# Reading the interface of a minibinder against a Skp1-related protein

The target is a Skp1-related protein from Ditylenchus destructor: MSEDYVVDVHTNDGKVVKVDFEAMKQSLLFRDMLDALSIDSRETGRVEFPVQKINAATMDNVAEWCRNHVGAPEPVIQEKPDTKERIWFDFNEWESKFFQELEVQEIIDLASAADYLQVAALYLYCCQELARRMREVNLDPVKIREMFNLEDDLTDEEKKEIQEKNVWINY

The starting design is a 73-residue minibinder: MSEEEIIEAEKEYLKYVIKQIKKIYKQLDKKMIEYVLDVVYQELRKLKELAGDNEEDIEEIEEFEEELRRILQ

The two are predicted to dock like this:
Amino acid sequence: MSEDYVVDVHTNDGKVVKVDFEAMKQSLLFRDMLDALSIDSRETGRVEFPVQKINAATMDNVAEWCRNHVGAPEPVIQEKPDTKERIWFDFNEWESKFFQELEVQEIIDLASAADYLQVAALYLYCCQELARRMREVNLDPVKIREMFNLEDDLTDEEKKEIQEKNVWINY
Amino acid sequence: MSEEEIIEAEKEYLKYVIKQIKKIYKQLDKKMIEYVLDVVYQELRKLKELAGDNEEDIEEIEEFEEELRRILQ
Repeated sequence: MSEDYVVDVHTNDGKVVKVDFEAMKQSLLFRDMLDALSIDSRETGRVEFPVQKINAATMDNVAEWCRNHVGAPEPVIQEKPDTKERIWFDFNEWESKFFQELEVQEIIDLASAADYLQVAALYLYCCQELARRMREVNLDPVKIREMFNLEDDLTDEEKKEIQEKNVWINY
Repeated sequence: MSEEEIIEAEKEYLKYVIKQIKKIYKQLDKKMIEYVLDVVYQELRKLKELAGDNEEDIEEIEEFEEELRRILQ
């Protein structure tokens, strides 16, 4: 029976997200809590884990990621020797679909949660996905504004200049 | 369009890109913004290649690069 290894994650919006123990152990913060409290992972029962900086929706995304990455290697970060340009690591099909369902704000929230929980691989995936979204829209300033829900503070003249110049850049 | 016209258009477009990057700075932590800036640096590198030996264009492009570096500080 696998009833014994569930973590009750208490999120900052007053909800509880249930995460299997092995998935939650991908968080170094969680592992440090277990060590500090001398909790043996072989013991039965429910472990409580309060996370003051994460709401339930974001924690659901962390849990789904972790559930699908138990035992998975962390991505290897490489750079081109001459330019020091970061070489992007590949997303598999599941990872691509996982991020495809998220809007930019959800990716930012997920990255912040992964950083707080110290889920290192998830954090790196989030960072790279943000960069991928920026490249996907060819750094279009109007699309960047929309992605990040920024207030539209461009003058009519600035919008006209952007429209006129965008034709060139897309070559 | 001449190469000079292309370079001038790209420089103006990048001005607006950098404006947006500066506004999102508060939403992103340092590593997240580093990843986003890598994309902008790649475009600046392409523009420098196009500018070639034109010192005025190279100086303007390097001013953009310095502006980006200040975001990280």

The binder engages the target through its first two helices and their connecting loop. Helix 1 runs along the target's C-terminal region, including Pro141, Phe148 and Lys165. The loop and helix 2 cover a largely nonpolar surface that includes target Ile108, Cys127, Leu130 and Leu139, with Arg86 and Arg135 at its rim.

All structures and outcomes here are model predictions, and experiments might show something different. Each variant is compared with the current lead, initially the starting design.

## I6E + M32R

Built from the starting design, I6E + M32R is predicted to be a far weaker binder. Binder Ile6 has no steady contact, whereas Met32 rests against target Ala111, Cys127 and Leu130. The variant yields no reliable pose. Burying arginine's charge in that nonpolar pocket is a plausible cause, although the substitutions are not separated.

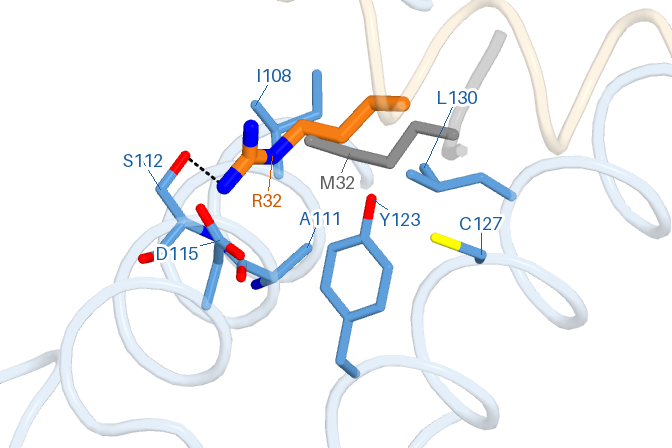
M32R near target Ala111, Cys127 and Leu130, with the old side chain gray, the new one orange and target residues blue. Each close-up shows one of several predicted models, with close polar atoms joined by dashes; the text counts only contacts that most of the models share.

## K31E + R45E

With K31E + R45E, the binder likely ranks below the current lead. Binder position 31 still touches target Tyr123, while position 45 loses its faint contact with target Thr83 and Glu85. Both substitutions turn a positive charge negative, which may be unwelcome near the target's acidic residues. The pair is dropped.

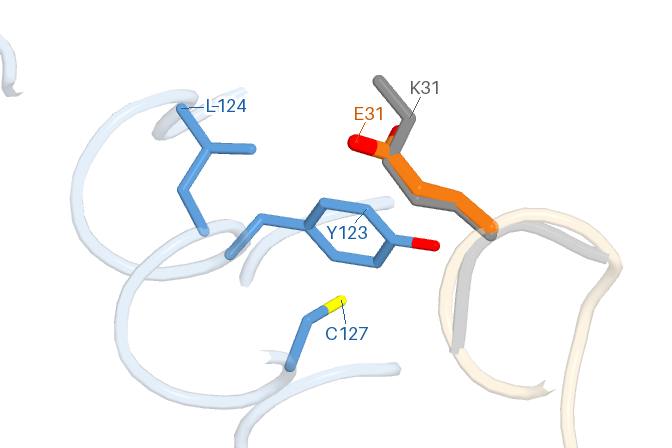
K31E beside target Tyr123, Leu124 and Cys127.

## E43I + L50V

E43I + L50V is likely a setback. On helix 2, Ile43 touches target Leu139 as glutamate did, and Val50 grazes target Trp168, where leucine had no steady contact. Some helix 1 contacts fade. Both new residues are β-branched and less suited to helices, which could explain the decline. Neither is kept.

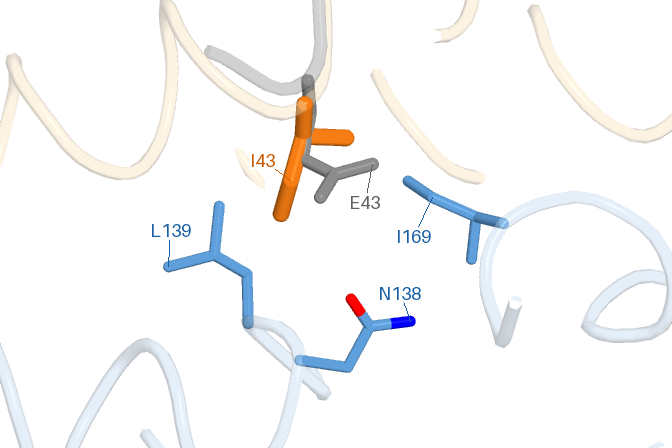
E43I among target Asn138, Leu139 and Ile169.

## I6T + I7V

Under I6T + I7V, predicted affinity stays about level. Neither helix 1 position contacts the target steadily before or after, so smaller side chains apparently cost little in this pose. The current lead stays.

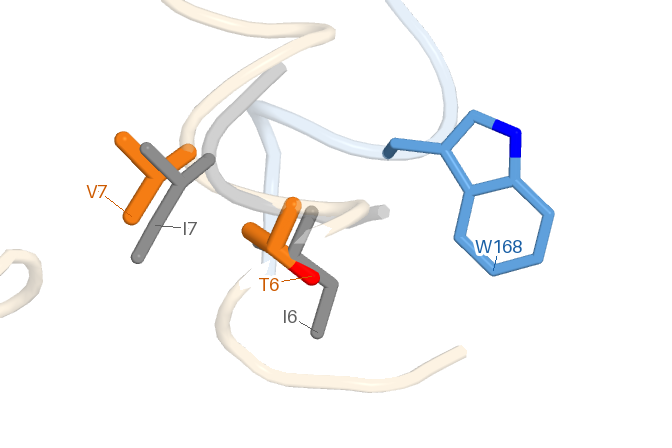
I6T + I7V with target Trp168.

## I18L + K31E

For I18L + K31E, computed affinity is diminished, and the pair is discarded. Binder position 18 stays out of contact. Glu31 still meets target Tyr123, but neighboring Asp29 loses its packing against that ring. Both variants containing K31E decline, which casts suspicion on it. It may add unwanted negative charge where binder Asp29 already lies near target Asp115.

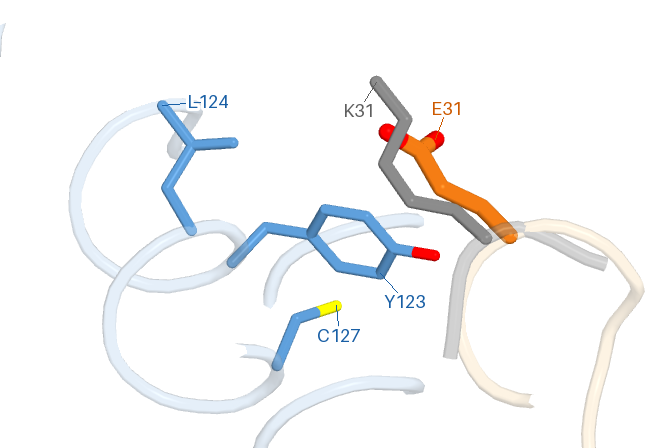
K31E alongside target Tyr123, Leu124 and Cys127.

## K19H + Q42M

The K19H + Q42M variant is predicted to bind about as well as the current lead. Binder Lys19 only brushes target Glu158, whereas histidine hydrogen-bonds to target Asp153. Met42 gives up glutamine's hydrogen bond to target Arg135 and leans on target Trp88. Gains and losses may cancel, and neither substitution is retained.

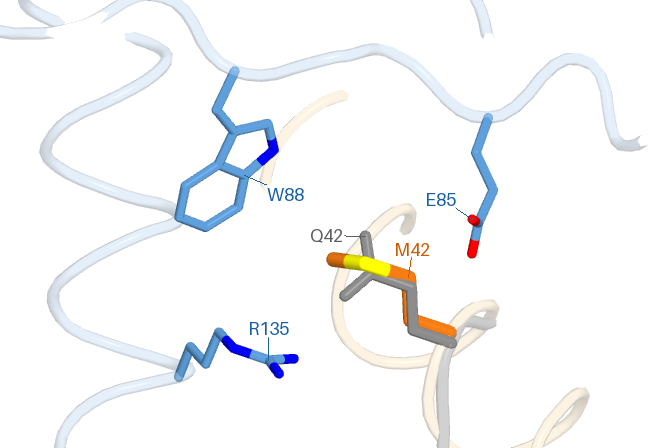
Q42M near target Glu85, Trp88 and Arg135.

## V17D + L28Q

With V17D + L28Q, the binder likely ranks far below the current lead. Binder Val17 originally covers target Leu139 and Pro141, and Leu28 nestles against target Ile108 and Phe148. No dependable pose emerges for the variant. Both substitutions put polar groups against nonpolar surfaces, where lost hydration is hard to repay, so either could be responsible.

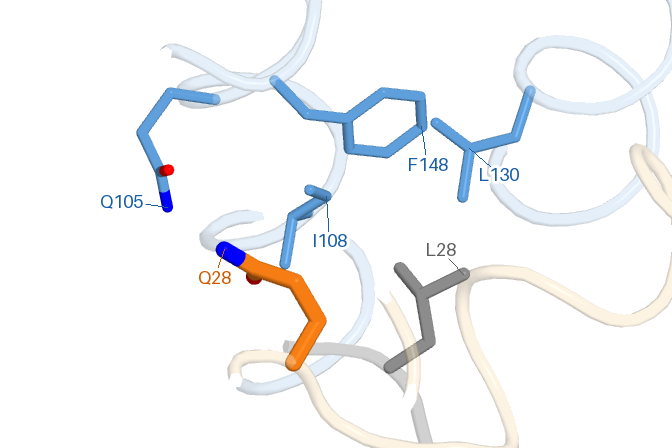
L28Q, laid onto the earlier design's pose, near target Ile108, Leu130 and Phe148.

## E12A + Q27K

E12A + Q27K is likely a wash and is not carried forward. Ala12 removes the binder's negative charge near target Glu161, but also gives up packing with target Lys165. Binder Lys27 preserves glutamine's hydrogen bond to the backbone of target Phe148, suggesting that either donor can serve.

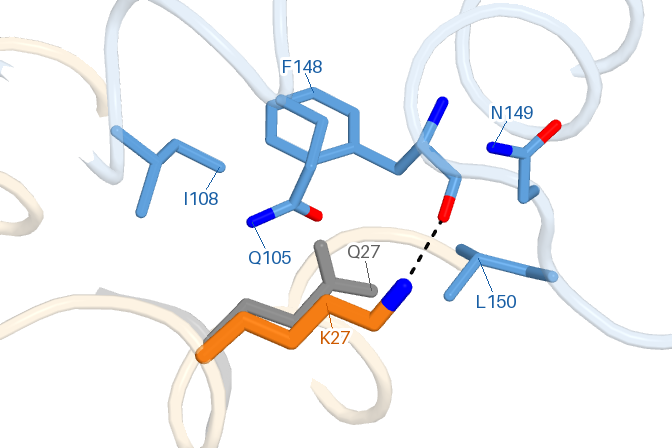
Q27K near target Phe148, Asn149 and Leu150.

## Y16E + K31P

Under Y16E + K31P, modelled affinity hardly moves, leaving the current lead in place. Binder Glu16 keeps contact with target Pro141 and Ile162 but loses tyrosine's hydrogen bond to target Glu161. Pro31 still touches target Tyr123 and sits near the start of helix 2, where proline is often tolerated. Position 31 thus appears not to require a positive charge.

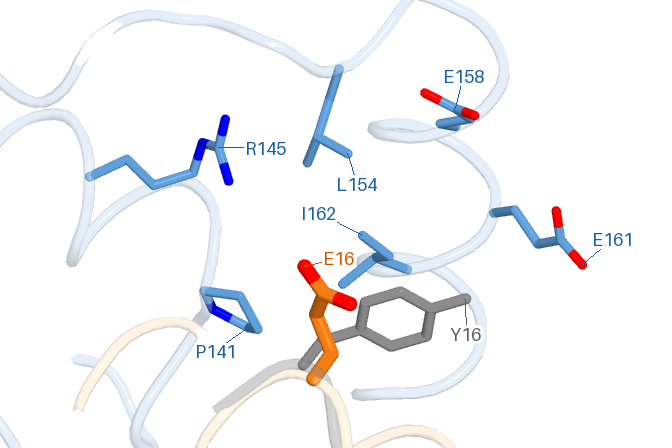
Y16E near target Pro141, Glu158, Glu161 and Ile162.

## V17I + Y35K

For V17I + Y35K, predicted affinity is sharply diminished, and the complex cannot be modelled with confidence. Binder Tyr35 normally lies against target Arg86, Cys127 and Gln128. Lysine removes that ring and brings a positive charge toward the arginine, a plausible source of trouble. Ile17 is a milder change, but crowding at target Leu139 and Pro141 cannot be excluded.

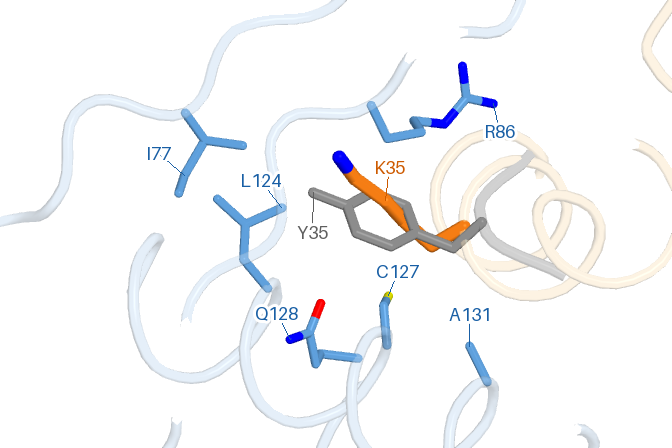
Y35K near target Arg86, Cys127 and Gln128.

## A9M + V39A

The A9M + V39A variant is predicted to be a weaker binder than the current lead and is set aside. Binder Met9 keeps alanine's contact with target Lys165 but loses Trp168. Ala39 touches target Met134 and Arg135, no longer reaching Ala131 and Leu139 as valine did. Poorer filling of this hollow may contribute, though the methionine could too.

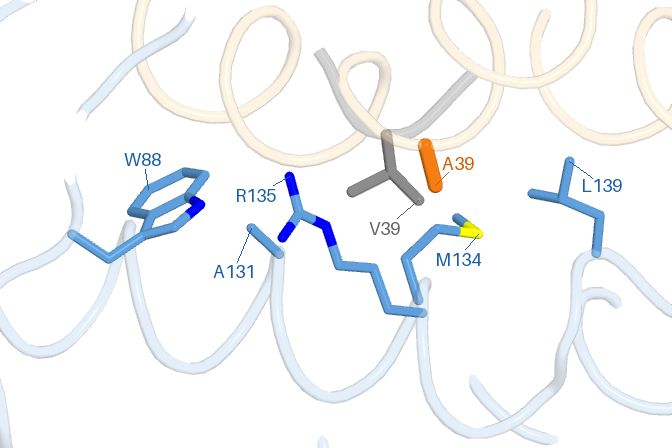
V39A among target Ala131, Met134, Arg135 and Leu139.

## Y35F + Q42N

With Y35F + Q42N, the binder likely ranks alongside the current lead, which stays. Binder Phe35 preserves tyrosine's contacts with target Arg86, Cys127 and Gln128, suggesting that the ring matters more than the hydroxyl. At binder position 42, the shorter amide hydrogen-bonds to target Glu85 instead of Arg135.

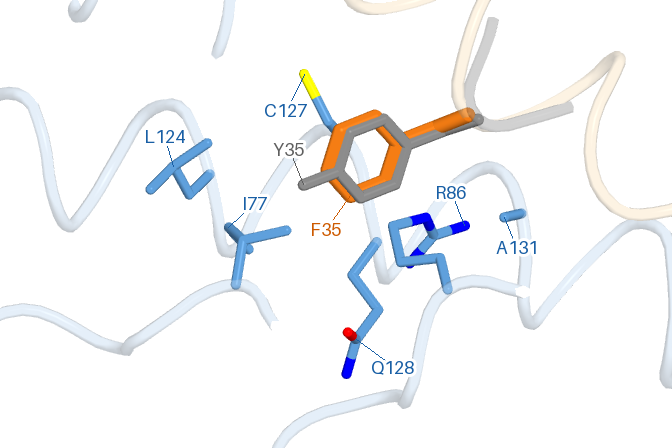
Y35F near target Arg86, Cys127 and Gln128.

## Y13F + L14F

Y13F + L14F is likely an improvement and becomes the current lead. Binder Phe13 gives up tyrosine's contact with target Lys165 and its hydrogen bond to Asn166. It keeps Pro141 and Ile169 and adds Leu139 and Asp140. Phe14 skims target Leu139, where leucine had no steady contact. More nonpolar coverage here may explain the gain, but neither substitution can be credited alone.

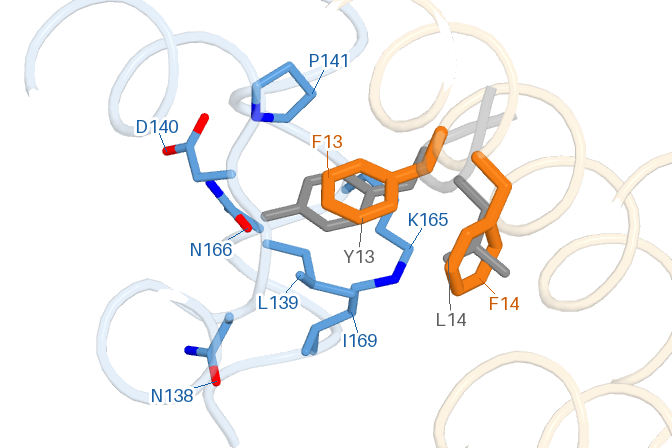
Y13F + L14F near target Leu139, Asp140, Pro141 and Asn166.

## E10Q + Q20I

Under E10Q + Q20I, predicted affinity moves upward, and both join Y13F + L14F in the current lead. Binder Glu10 touched target Ile169, whereas glutamine hydrogen-bonds to the backbone of target Lys165 and contacts Val167 and Trp168. Unlike glutamate, its amide can donate to a carbonyl.

Binder Ile20 retains target Pro141 and Ile144 and adds Arg145, plausibly suiting this largely nonpolar patch better than glutamine. Binder Ile6 also now meets target Val167 and Tyr171. The shares of the two substitutions remain unknown.

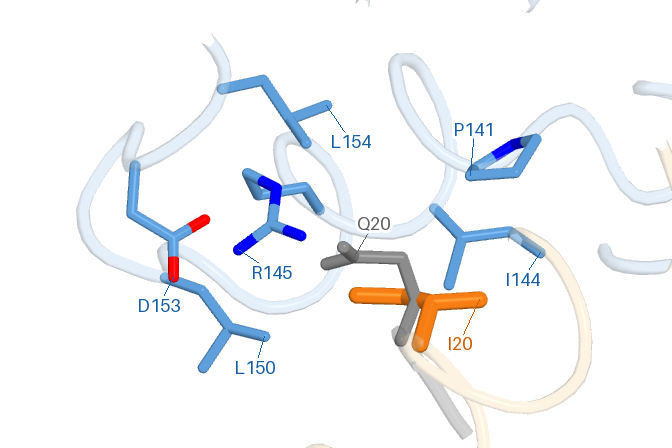
Q20I near target Pro141, Ile144 and Arg145.

## Y35F + Q42N

For Y35F + Q42N on this newer background, computed affinity is retained, and the pair is again left out. Binder Phe35 keeps the same target partners as tyrosine. Asn42 once more exchanges the hydrogen bond to target Arg135 for one to Glu85, suggesting that this rim position has some latitude.

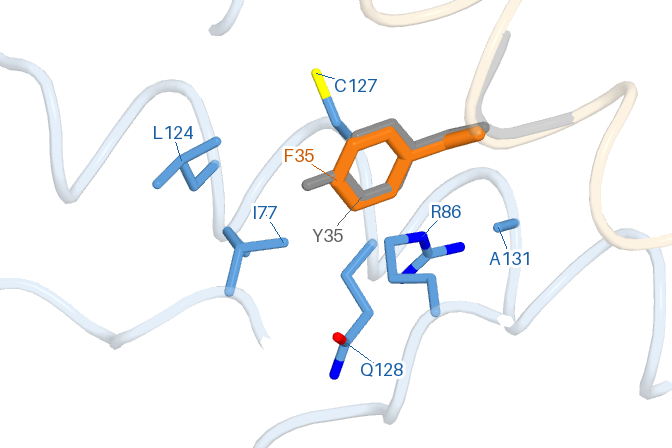
Y35F beside target Arg86, Cys127 and Gln128.

## M32A + Q42N

Built from the current lead, M32A + Q42N is predicted to be neither stronger nor weaker, and is not adopted. Binder Met32 contacts target Ile108, Ala111 and Leu130, while alanine only grazes Tyr123, Cys127 and Leu130. Asn42 loses the bond to target Arg135 and merely brushes Glu85. The contacts do not explain why so little changes. If M32R caused the earlier collapse, arginine's charge or bulk is a likelier reason than lost methionine packing.

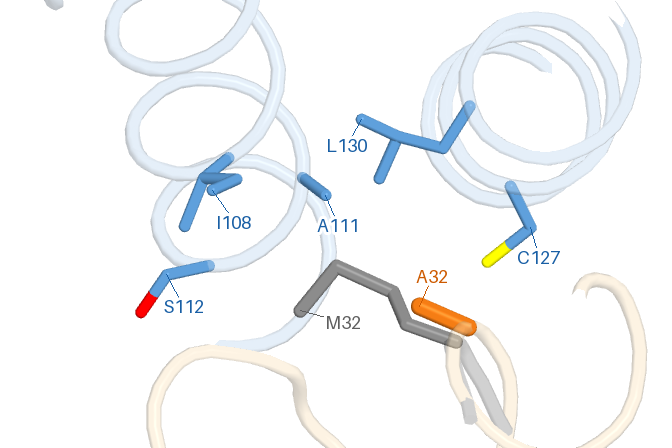
M32A near target Ile108, Ala111 and Leu130.

## What this target wants from a binder

The best design carries E10Q + Y13F + L14F + Q20I and is predicted to bind better than the start, with a confidently modelled interface.

Its sequence is: MSEEEIIEAQKEFFKYVIKIIKKIYKQLDKKMIEYVLDVVYQELRKLKELAGDNEEDIEEIEEFEEELRRILQ

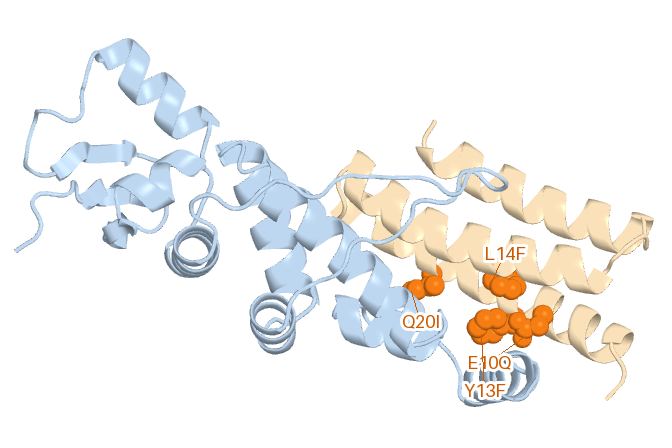
The final complex, with the target pale blue, the binder pale orange and side chains that differ from the start as orange spheres.

The predictions favor a nonpolar face on helix 1, with binder Phe13, Val17, Ile20 and Ile24 covering the target from Leu139 to Phe148. Phe14 accompanies Phe13, and Gln10 supplies a hydrogen-bond donor to the target backbone. Along the loop and helix 2, they favor leucine at binder position 28, an aromatic ring at 35 and valine at 39. Position 32 accepts methionine or alanine, while rim positions 27 and 42 tolerate alternatives.

Because the substitutions come in pairs, the cautions are inferences. The predictions argue against charged or polar replacements at binder positions 17 and 28, arginine at 32, lysine at 35 and glutamate at 31. Shrinking Val39 or adding β-branched residues at 43 and 50 also looks unfavorable.